# Nanobody mutations against a DUF2796 domain-containing protein from Gemmatimonas

Target, the DUF2796 domain-containing protein: MQVPSAITLAGAISSRLAAICGTRSPLRCAPALLVAIALPVTASAQHVHGEARLIVGVEGRTGQAELRATGEDLFGFEHAARTAEERTKQTQIFTRLRTEGAKLLRFDPSLGCQVAAKNVRIDESGDHGEVVASYTINCRVAPQGKPLRFGISSAFPGIDRVSVQLVSDTAQTGATISRDRGQVVP

Starting nanobody, the first incumbent: QVQLQESGGGLVQAGGSLRLSCATSTHRFIPLAKAWFRQAPGKEREFVAVLDPVIDYTDYANSVKNRFTISRDNAKNTVYLQMNSLKPEDTAVYYCAASNELPLDGDGSVYYNWGQGTQVTVSS

The two are predicted to dock like this:
């Protein structure tokens, strides 16, 4: 029997909050969540080996992203983590997901973007266990019109391709990024 | 689903020490967080300590800070609660818990799987 509880690990884990409205100028407060990420949760009934999914939403200088990949593609195995070596491998991969967001989503350096992990969760609702990592994006300069590159296959060699969907206030685009080759423009 | 087994509870005199253990069963993924909670008779279950095994982050309830230490042994897939300077107020059933979700921005709720508990009784 499980009893849900609300406990937050916010202490030592550094998080960045979204911009808060309220300035002395007539700057209009943008709605906190205008990027509708329409995830077709059931669109992927069948896992394609080596393929991860990435959804990116950007409005103004802020955004969010969600990376979804199977344990097999992240860790190199699908079975339960029974050995200390397998558990250490999972720890290493989870560390990378939580701390290396800017290496996964590579905005132009002139934009001053930070990509911080917001949540990591395990989704076992499908045939394969998946890890879902979400990120907040905060830039000093708005990223629309500048290339976004990727380091996902470099960080996770078992991921051959990333199906990218990007929505911004100026664009809606999709691309398949093979072994980190190429870019998308928000 | 992960299964959790607590051990190490018992009767101890005030000022004494105990070490609780929580062994985790085989699971496809390691837990993203492990914690200890406790429940005294007639009271609500309360937080004691948490371990984020990915970055070795720990945190404690104020009532146990500097007396209790949470730690882990990855080789044994086991988490410990070292309880020193025990007081009668520490008398409770102690529960191990694990989560498959880790909110990192302070806004999320954590959903725990629970062990069956182990009794700790501190006599005065």
């Amino acid at each position: 029997m499980q009893v849900p509880s609300a406990i937050t690990l916010a202490g030592a884990i550094s998080s960045r909050l979204a911009a808060i409205c309220g300035t002395r100028s007539p700057l209009r407060c943008a709605p906190a969540l205008l990027v509708a990420i329409a995830l077709p949760v059931t669109a992927s009934a069948q896992h394609v080996h080596g393929e991860a999914r990435l959804i990116v939403g950007v409005e103004g200088r802020t955004g969010q992203a969600e990376l979804r990949a199977t344990g097999e593609d992240l860790f190199g195995f699908e079975h339960a983590a029974r050995t200390a070596e397998e558990r250490t491998k999972q720890t290493q991969i989870f560390t990378r997901l939580r701390t290396e967001g800017a290496k996964l989503l590579r905005f132009d350096p002139s934009l001053g973007c930070q990509v911080a992990a917001k949540n990591v969760r395990i989704d076992e609702s499908g045939d394969h266990g998946e890890v879902v990592a979400s990120y907040t994006i905060n830039c000093r300069v708005a990223p629309q019109g500048k290339p976004l590159r990727f380091g996902i296959s470099s960080a996770f060699p078992g991921i051959d391709r990333v199906s990218v969907q990007l929505v911004s206030d100026t664009a809606q685009t999709g691309a398949t990024i093979s072994r980190d080759r190429g870019q998308v423009v928000p | 689903q992960v299964q959790l087994q607590e051990s190490g509870g018992g009767l101890v005199q005030a000022g004494g020490s105990l070490r609780l253990s929580c062994a985790t069963s085989t699971h496809r993924f390691i837990p993203l967080a492990k914690a200890w909670f406790r429940q005294a008779p007639g009271k609500e279950r309360e937080f004691v300590a948490v371990l984020d095994p990915v970055i070795d982050y720990t945190d404690y309830a104020n009532s146990v800070k500097n007396r209790f230490t949470i730690s882990r042994d990855n080789a044994k897939n086991t988490v410990y609660l070292q309880m020193n300077s025990l007081k009668p107020e520490d008398t409770a059933v102690y529960y191990c818990a694990a989560s498959n979700e880790l909110p990192l921005d302070g806004d999320g709720s954590v959903y725990y799987n629970w062990g069956q508990g182990t009794q700790v009784t501190v006599s005065s």

Every structure and every verdict on binding here is computed, and nothing has been measured. Residues are numbered sequentially along each chain.

1. The first mutant carries L to V at position 104, in the binder's CDR3. Does shortening this side chain help or hurt?

Prediction: the mutation is predicted to strengthen binding by a large margin, and the mutant becomes the incumbent. L104 lies against the target's R98 and A117 and pairs backbone to backbone with its K118. V104 keeps no steady contact, and the whole pose shifts. The gain may come from the new pose, but the contacts at this position don't explain it.

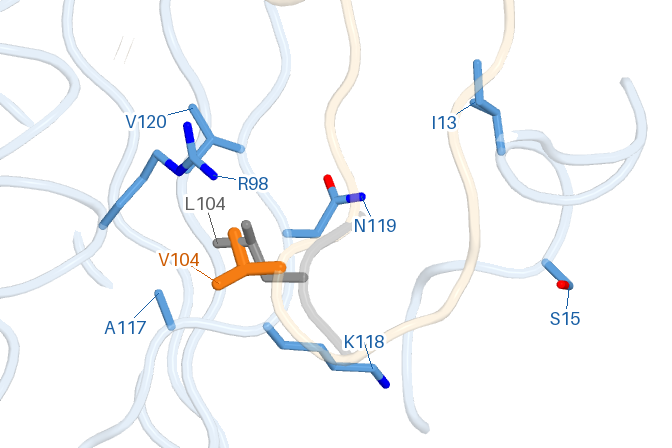
Close-up of L to V at position 104, with the old side chain in gray, the new one in orange and target residues, including R98, A117 and K118, in blue. Only one of the repeated predictions is pictured each time, with dashes for its possible hydrogen bonds; a bond that most other predictions lack is treated as absent in the text.

2. The next mutant combines D to W at position 52, in CDR2, with S to F at position 109, in CDR3. What do two large aromatic side chains do?

Prediction: the pair is predicted to be strongly deleterious, and the incumbent stays. D52 forms a salt bridge with the target's R98, while S109 has no steady contact to lose. The mutant has no reliable modelled pose. W cannot replace the negative charge, which may contribute, but the two mutations are not separated.

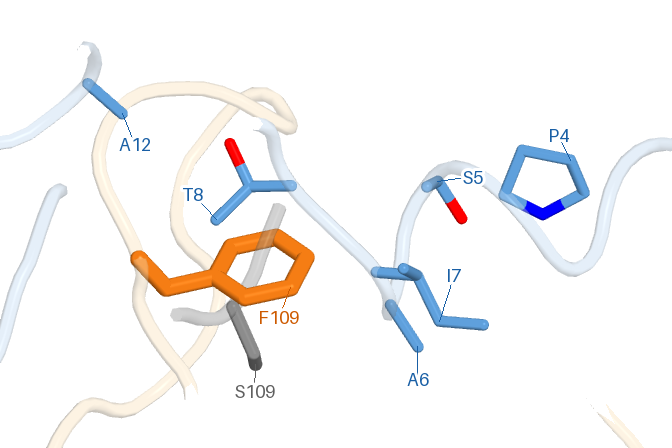
Close-up of S to F at position 109, with the mutant laid onto the earlier design's pose and target residues P4, S5, I7 and T8 among those drawn.

3. Now I becomes S at position 30, in CDR1. Can a small polar side chain take over here?

Prediction: this is a much poorer predicted binder, so the incumbent is kept. I30 rests against the target's R87, Q90, T91 and F94, and its backbone hydrogen-bonds to Q90. S30 has only marginal contact with Q90 and I122. The pose shifts too, and the binder's T26 and H27 lose their contacts. S is probably too small and polar to replace the greasy surface of I.

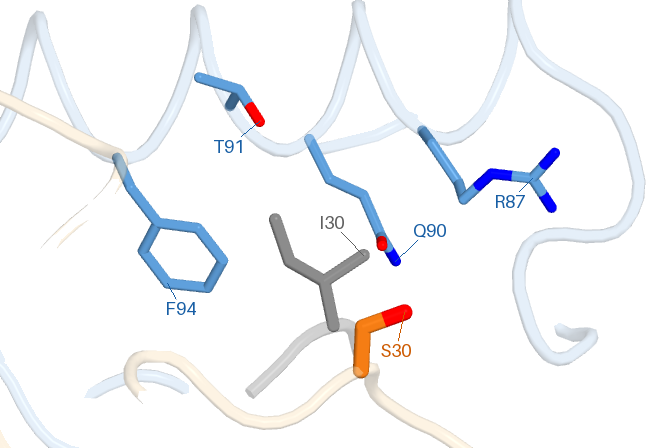
Close-up of I to S at position 30, with target residues R87, Q90, T91 and F94.

4. Two loops change together: I to P at position 55, in CDR2, and L to Y at position 102, in CDR3. How does the double mutant fare?

Prediction: a large loss in affinity is expected, and the incumbent remains. I55 only grazes the target's R98. L102 does more, lying against R98 and pairing backbone to backbone with V120. Neither new residue can be placed reliably, so the contacts cannot show which mutation is responsible.

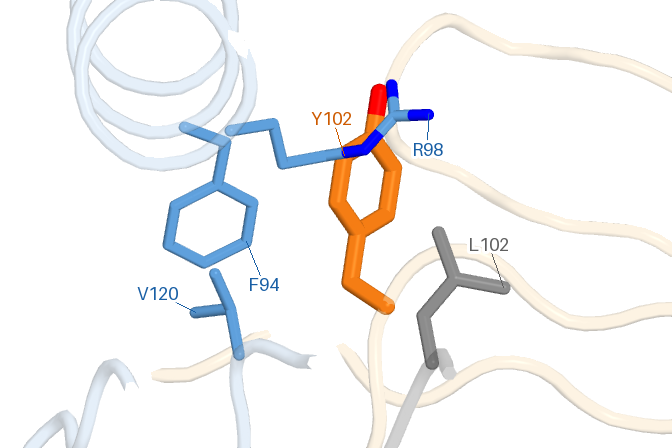
Close-up of L to Y at position 102, with target residues F94, R98 and V120.

5. Position 52 changes by itself, from D to Y. Is the negative charge indispensable?

Prediction: the mutation is predicted to be neutral, and the incumbent is not replaced. The salt bridge between D52 and the target's R98 disappears, and Y52 finds no steady contact of its own. The binder's V54 also loses its backbone hydrogen bond to T95, while its L102 gains contact with V120. That new contact may offset part of the loss. The salt bridge, at least, does not look essential here.

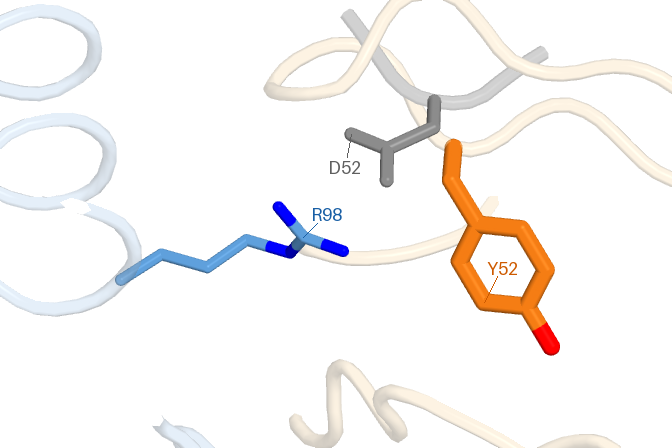
Close-up of D to Y at position 52, with target residue R98.

6. Here F becomes L at position 29, in CDR1, and S becomes H at position 109, in CDR3. Will a smaller greasy side chain serve at position 29?

Prediction: the double mutant is predicted to weaken binding greatly, leaving the incumbent in place. F29 is surrounded by the target's G71, F75, I122, E124, G129 and V131, whereas S109 touches nothing steadily. With no dependable pose for the mutant, the cause stays open, though L lacks the flat aromatic ring that F offers this pocket.

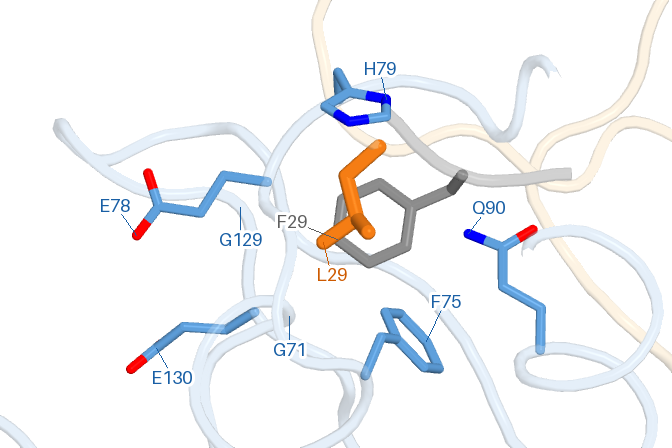
Close-up of F to L at position 29, with target residues G71, F75, Q90 and G129 among those drawn.

7. Position 30 changes again, this time from I to P, together with L to F at position 102. What does this pair do?

Prediction: the mutant is a better predicted binder by a plain margin, and both mutations are carried forward. P30 keeps contact with the target's Q90 and F94 but gives up R87, T91 and the backbone hydrogen bond to Q90. F102 still lies against R98 and pairs with V120, and its backbone adds a hydrogen bond to N119. The pose shifts, and the binder's F29 reaches E130. P30 may succeed where S30 does not because it stays nonpolar, but the gain belongs to the pair.

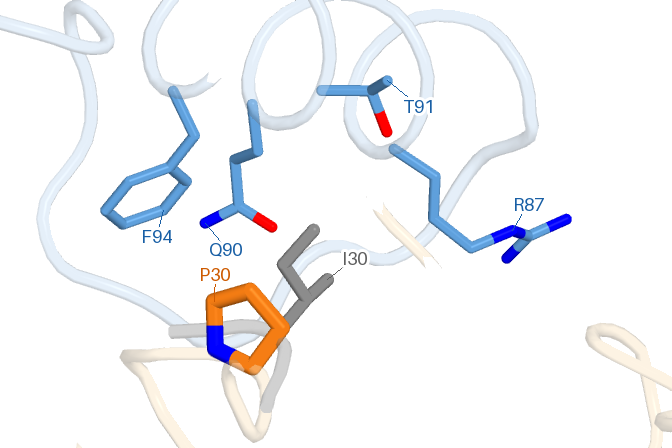
Close-up of I to P at position 30, with target residues R87, Q90, T91 and F94.

8. The new incumbent takes R to V at position 28, in CDR1, and F to D at position 102. One charge goes and another arrives: with what result?

Prediction: the pair is expected to reduce affinity severely, so neither mutation is kept. V28 retains the backbone hydrogen bond to the target's Q90 but loses the salt bridge that R28 makes with E124. D102 gains a salt bridge with R98 and a side-chain hydrogen bond to the backbone of V120, yet loses the backbone bond to N119. The new polar contacts evidently do not compensate. Losing a positive charge beside E124 is a plausible contributor.

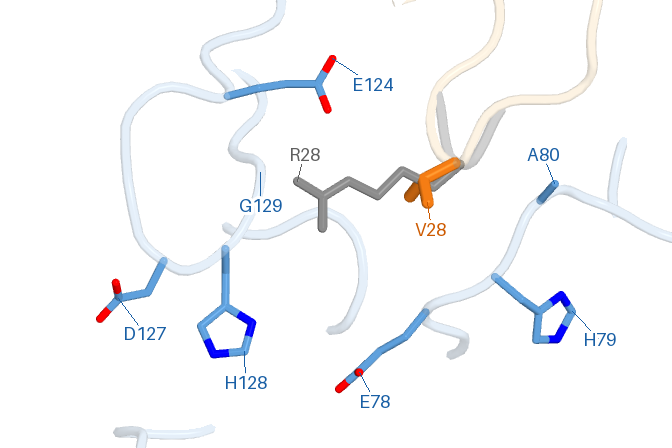
Close-up of R to V at position 28, with target residues E78, E124, D127 and H128 among those drawn.

9. Two CDR3 positions change: G to N at 106 and Y to K at 112. Do they matter to the target?

Prediction: the double mutant is predicted to enhance affinity by a plain margin and becomes the incumbent. Neither position has a steady target contact before or after. The contacts therefore give no reason for the gain, and it cannot be divided between the two mutations.

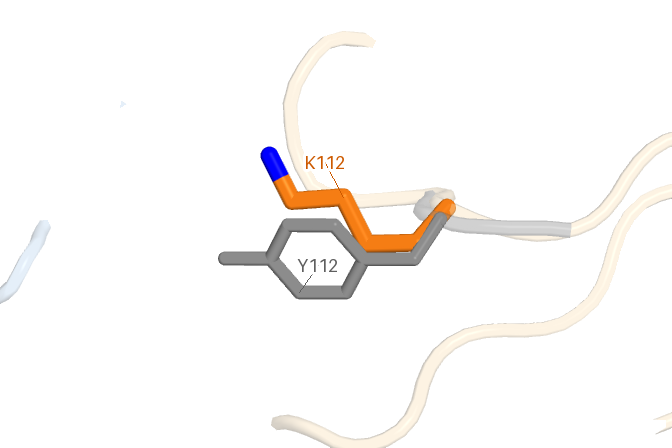
Close-up of Y to K at position 112, with no target residue close enough to be drawn.

10. Next come N to L at position 100 and P to D at position 103, both in CDR3. Does this pair improve the loop's hold?

Prediction: a large predicted loss follows, and the incumbent stands. L100 preserves both the backbone pairing and the contact with the target's I122. D103 gains a hydrogen bond to N119, where P103 only brushes K118 and N119. Nevertheless the pose shifts, and the binder's H27 and F29 lose contacts with E124 and E130. Those losses may outweigh the gains, but this mutant alone cannot assign blame.

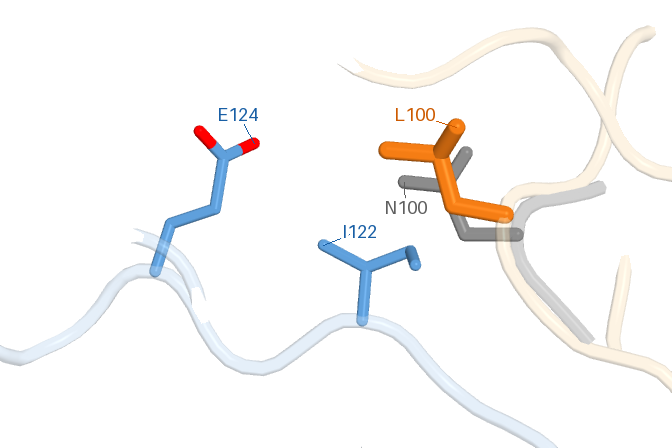
Close-up of N to L at position 100, with the old binder laid onto the new pose and target residues I122 and E124.

11. P to D at position 103 now stands alone on the same incumbent. Is it harmful without its partner?

Prediction: yes, it is predicted to be strongly deleterious by itself, and the incumbent is unchanged. D103 forms a salt bridge with the target's K118 and a hydrogen bond to N119, contacts that look attractive. But the pose shifts, and the binder's H27 loses its hydrogen bond and contact with E124. Opposite charges suit each other locally, yet the shift probably costs more than they return.

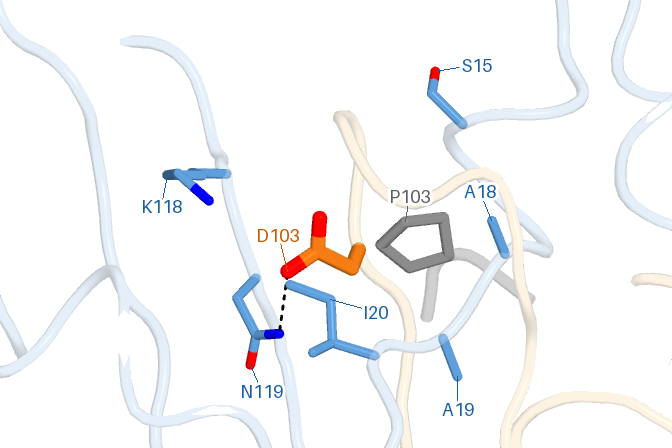
Close-up of P to D at position 103, with the old binder laid onto the new pose and target residues K118 and N119 among those drawn.

12. The next mutant has D to L at position 52 and E to D at position 101, in CDR3. Can the interface absorb both?

Prediction: this is a far poorer predicted binder, and the incumbent holds. D52 bridges to the target's R98; E101 hydrogen-bonds to N119 and lies against N119 and R121. The mutant's pose is unreliable. D keeps the charge of E but is shorter, so it may reach N119 less well; the effect of L52 is not separated from it.

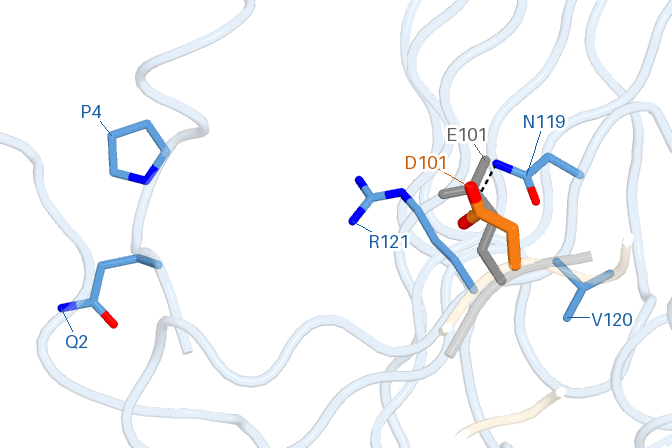
Close-up of E to D at position 101, with target residues N119, V120 and R121 among those drawn.

13. D becomes G at position 56, in CDR2, and G becomes L at position 108, in CDR3. What happens away from the contact surface?

Prediction: the pair is predicted to weaken binding by a plain margin, so the incumbent remains. None of the four residues, old or new, makes a steady target contact, and the contacts leave the loss unexplained.

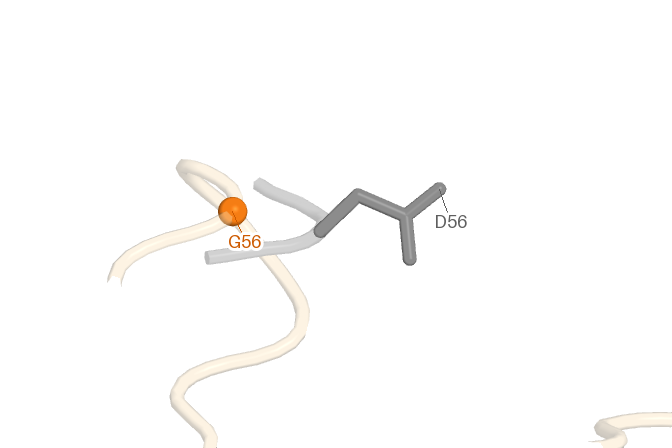
Close-up of D to G at position 56, with no target residue close enough to be drawn.

14. Two acidic CDR3 residues change, D to F at position 105 and D to S at position 107. Are they spectators?

Prediction: apparently not both, for the double mutant is predicted to be plainly deleterious and is set aside. Neither position contacts the target steadily before or after. Elsewhere, though, the binder's L32 loses V120, N100 loses its side-chain contact with I122, and E101 loses its hydrogen bond to N119. An indirect disturbance of the interface is a reasonable inference.

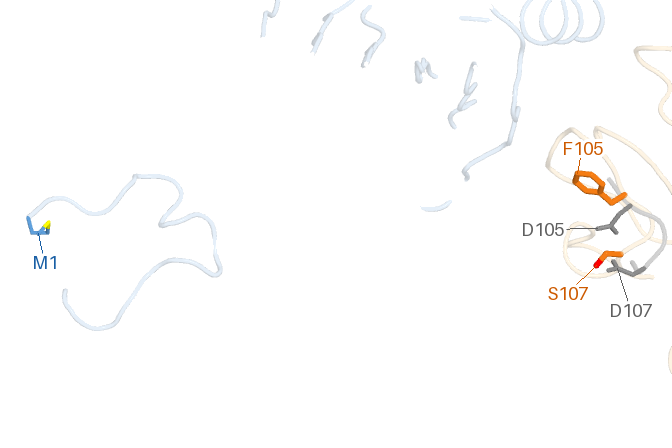
Close-up of D to F at position 105 and D to S at position 107, with target residue M1.

15. Both L32, in CDR1, and F102 take on charge: L to E at position 32 and F to K at position 102. Does the site accept them?

Prediction: the mutant is expected to lose a great deal of affinity, and the incumbent stays. L32 sits among the target's F94, V120 and I122, while F102 lies against R98. No credible pose emerges for the mutant. Charge is a poor match for that greasy cluster, and K would bring a second positive charge near R98, but the two effects are not separated.

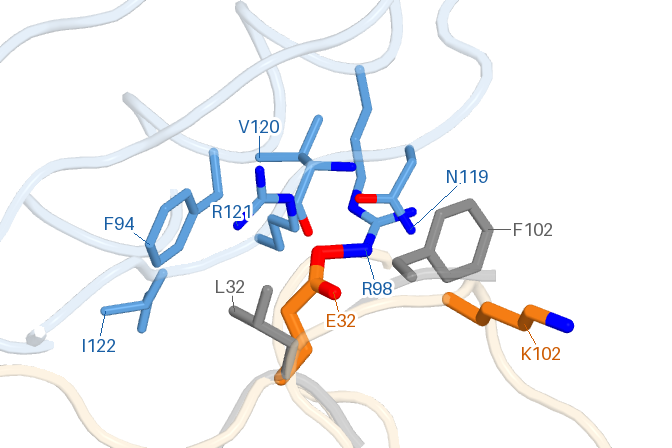
Close-up of L to E at position 32 and F to K at position 102, with target residues F94, R98, V120 and I122 among those drawn.

16. Position 32 changes from L to Y, alongside V to W at position 110, in CDR3. Is an aromatic side chain better suited?

Prediction: binding is predicted to weaken sharply, and the incumbent is retained. L32 touches the target's F94, V120 and I122; V110 touches nothing steadily. The mutant's placement is not trustworthy. Y is larger than L and carries a polar hydroxyl, which may fit this nonpolar spot badly, although W110 could also be at fault.

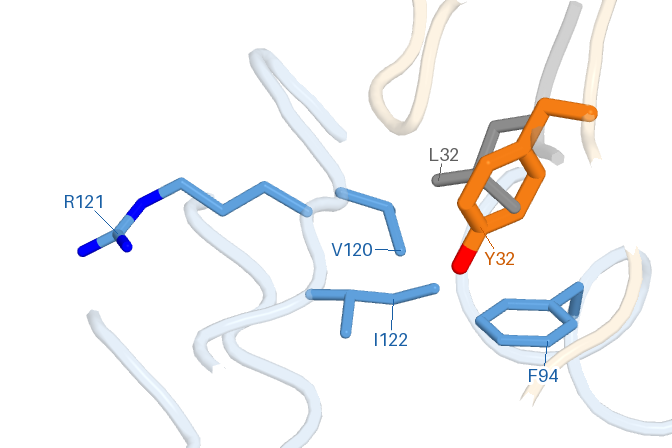
Close-up of L to Y at position 32, with target residues F94, V120, R121 and I122.

17. F to L at position 29 returns, now with N to R at position 100. Does the current incumbent tolerate it?

Prediction: another large loss is predicted, and the incumbent is not displaced. F29 now touches the target's E130 as well as G71, F75, I122, E124, G129 and V131, and N100 pairs with I122. The modelled pose is again unreliable. L may fill less of this site than F, but R100 changes at the same time.

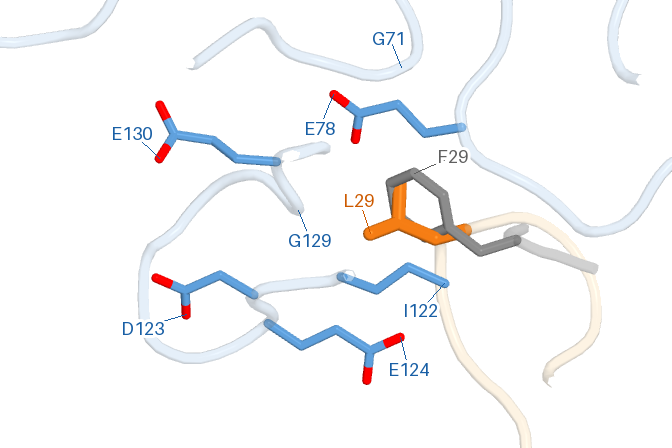
Close-up of F to L at position 29, with target residues G71, I122, E124 and G129 among those drawn.

The overall best is therefore the mutant from paragraph 9, a far better predicted binder than the starting nanobody. It combines V104, P30, F102, N106 and K112.

Final design: QVQLQESGGGLVQAGGSLRLSCATSTHRFPPLAKAWFRQAPGKEREFVAVLDPVIDYTDYANSVKNRFTISRDNAKNTVYLQMNSLKPEDTAVYYCAASNEFPVDNDGSVYKNWGQGTQVTVSS

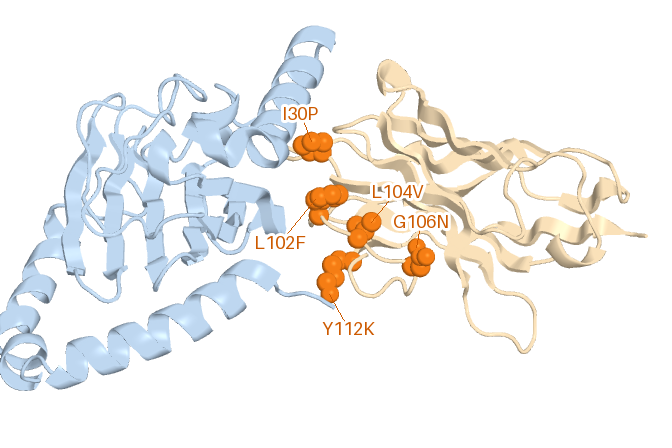
The whole final complex, with the target in pale blue, the binder in pale orange and the side chains that differ from the start as orange spheres.

What does this target want from a binder? The predictions favor a nonpolar CDR1 core. F29 fills the site around the target's F75 and I122, and both mutants with L there fare badly, though never with L alone. L32 suits F94, V120 and I122; E and Y each accompany a large loss, again with partners. At position 30, S is harmful by itself, while P belongs to a successful pair.

Around this core, charge needs matching. R28 faces the target's acidic E78 and E124, and its replacement by V coincides with a large loss. D52 can pair with R98, but Y is predicted to be neutral there, so the charge is useful at most; W and L appear only in failing pairs. E101 reaches N119 and is best left alone, since even the shorter D appears in a failing pair.

In CDR3, F102 is favored beside R98, while Y, D and K all occur in losing pairs. N100 pairs with I122 through its backbone, and its side chain's importance is unresolved. P103 should stay: D is harmful alone, despite new contacts with K118 and N119. V104 is clearly favored over L, for reasons the contacts do not show.

Finally, positions without target contact still count. N106 and K112 together bring a gain, whereas changes at 56 and 108, or at 105 and 107, bring losses. The predictions favor keeping the greasy core, matching charge to charge, and distrusting any new contact that comes with a shifted pose.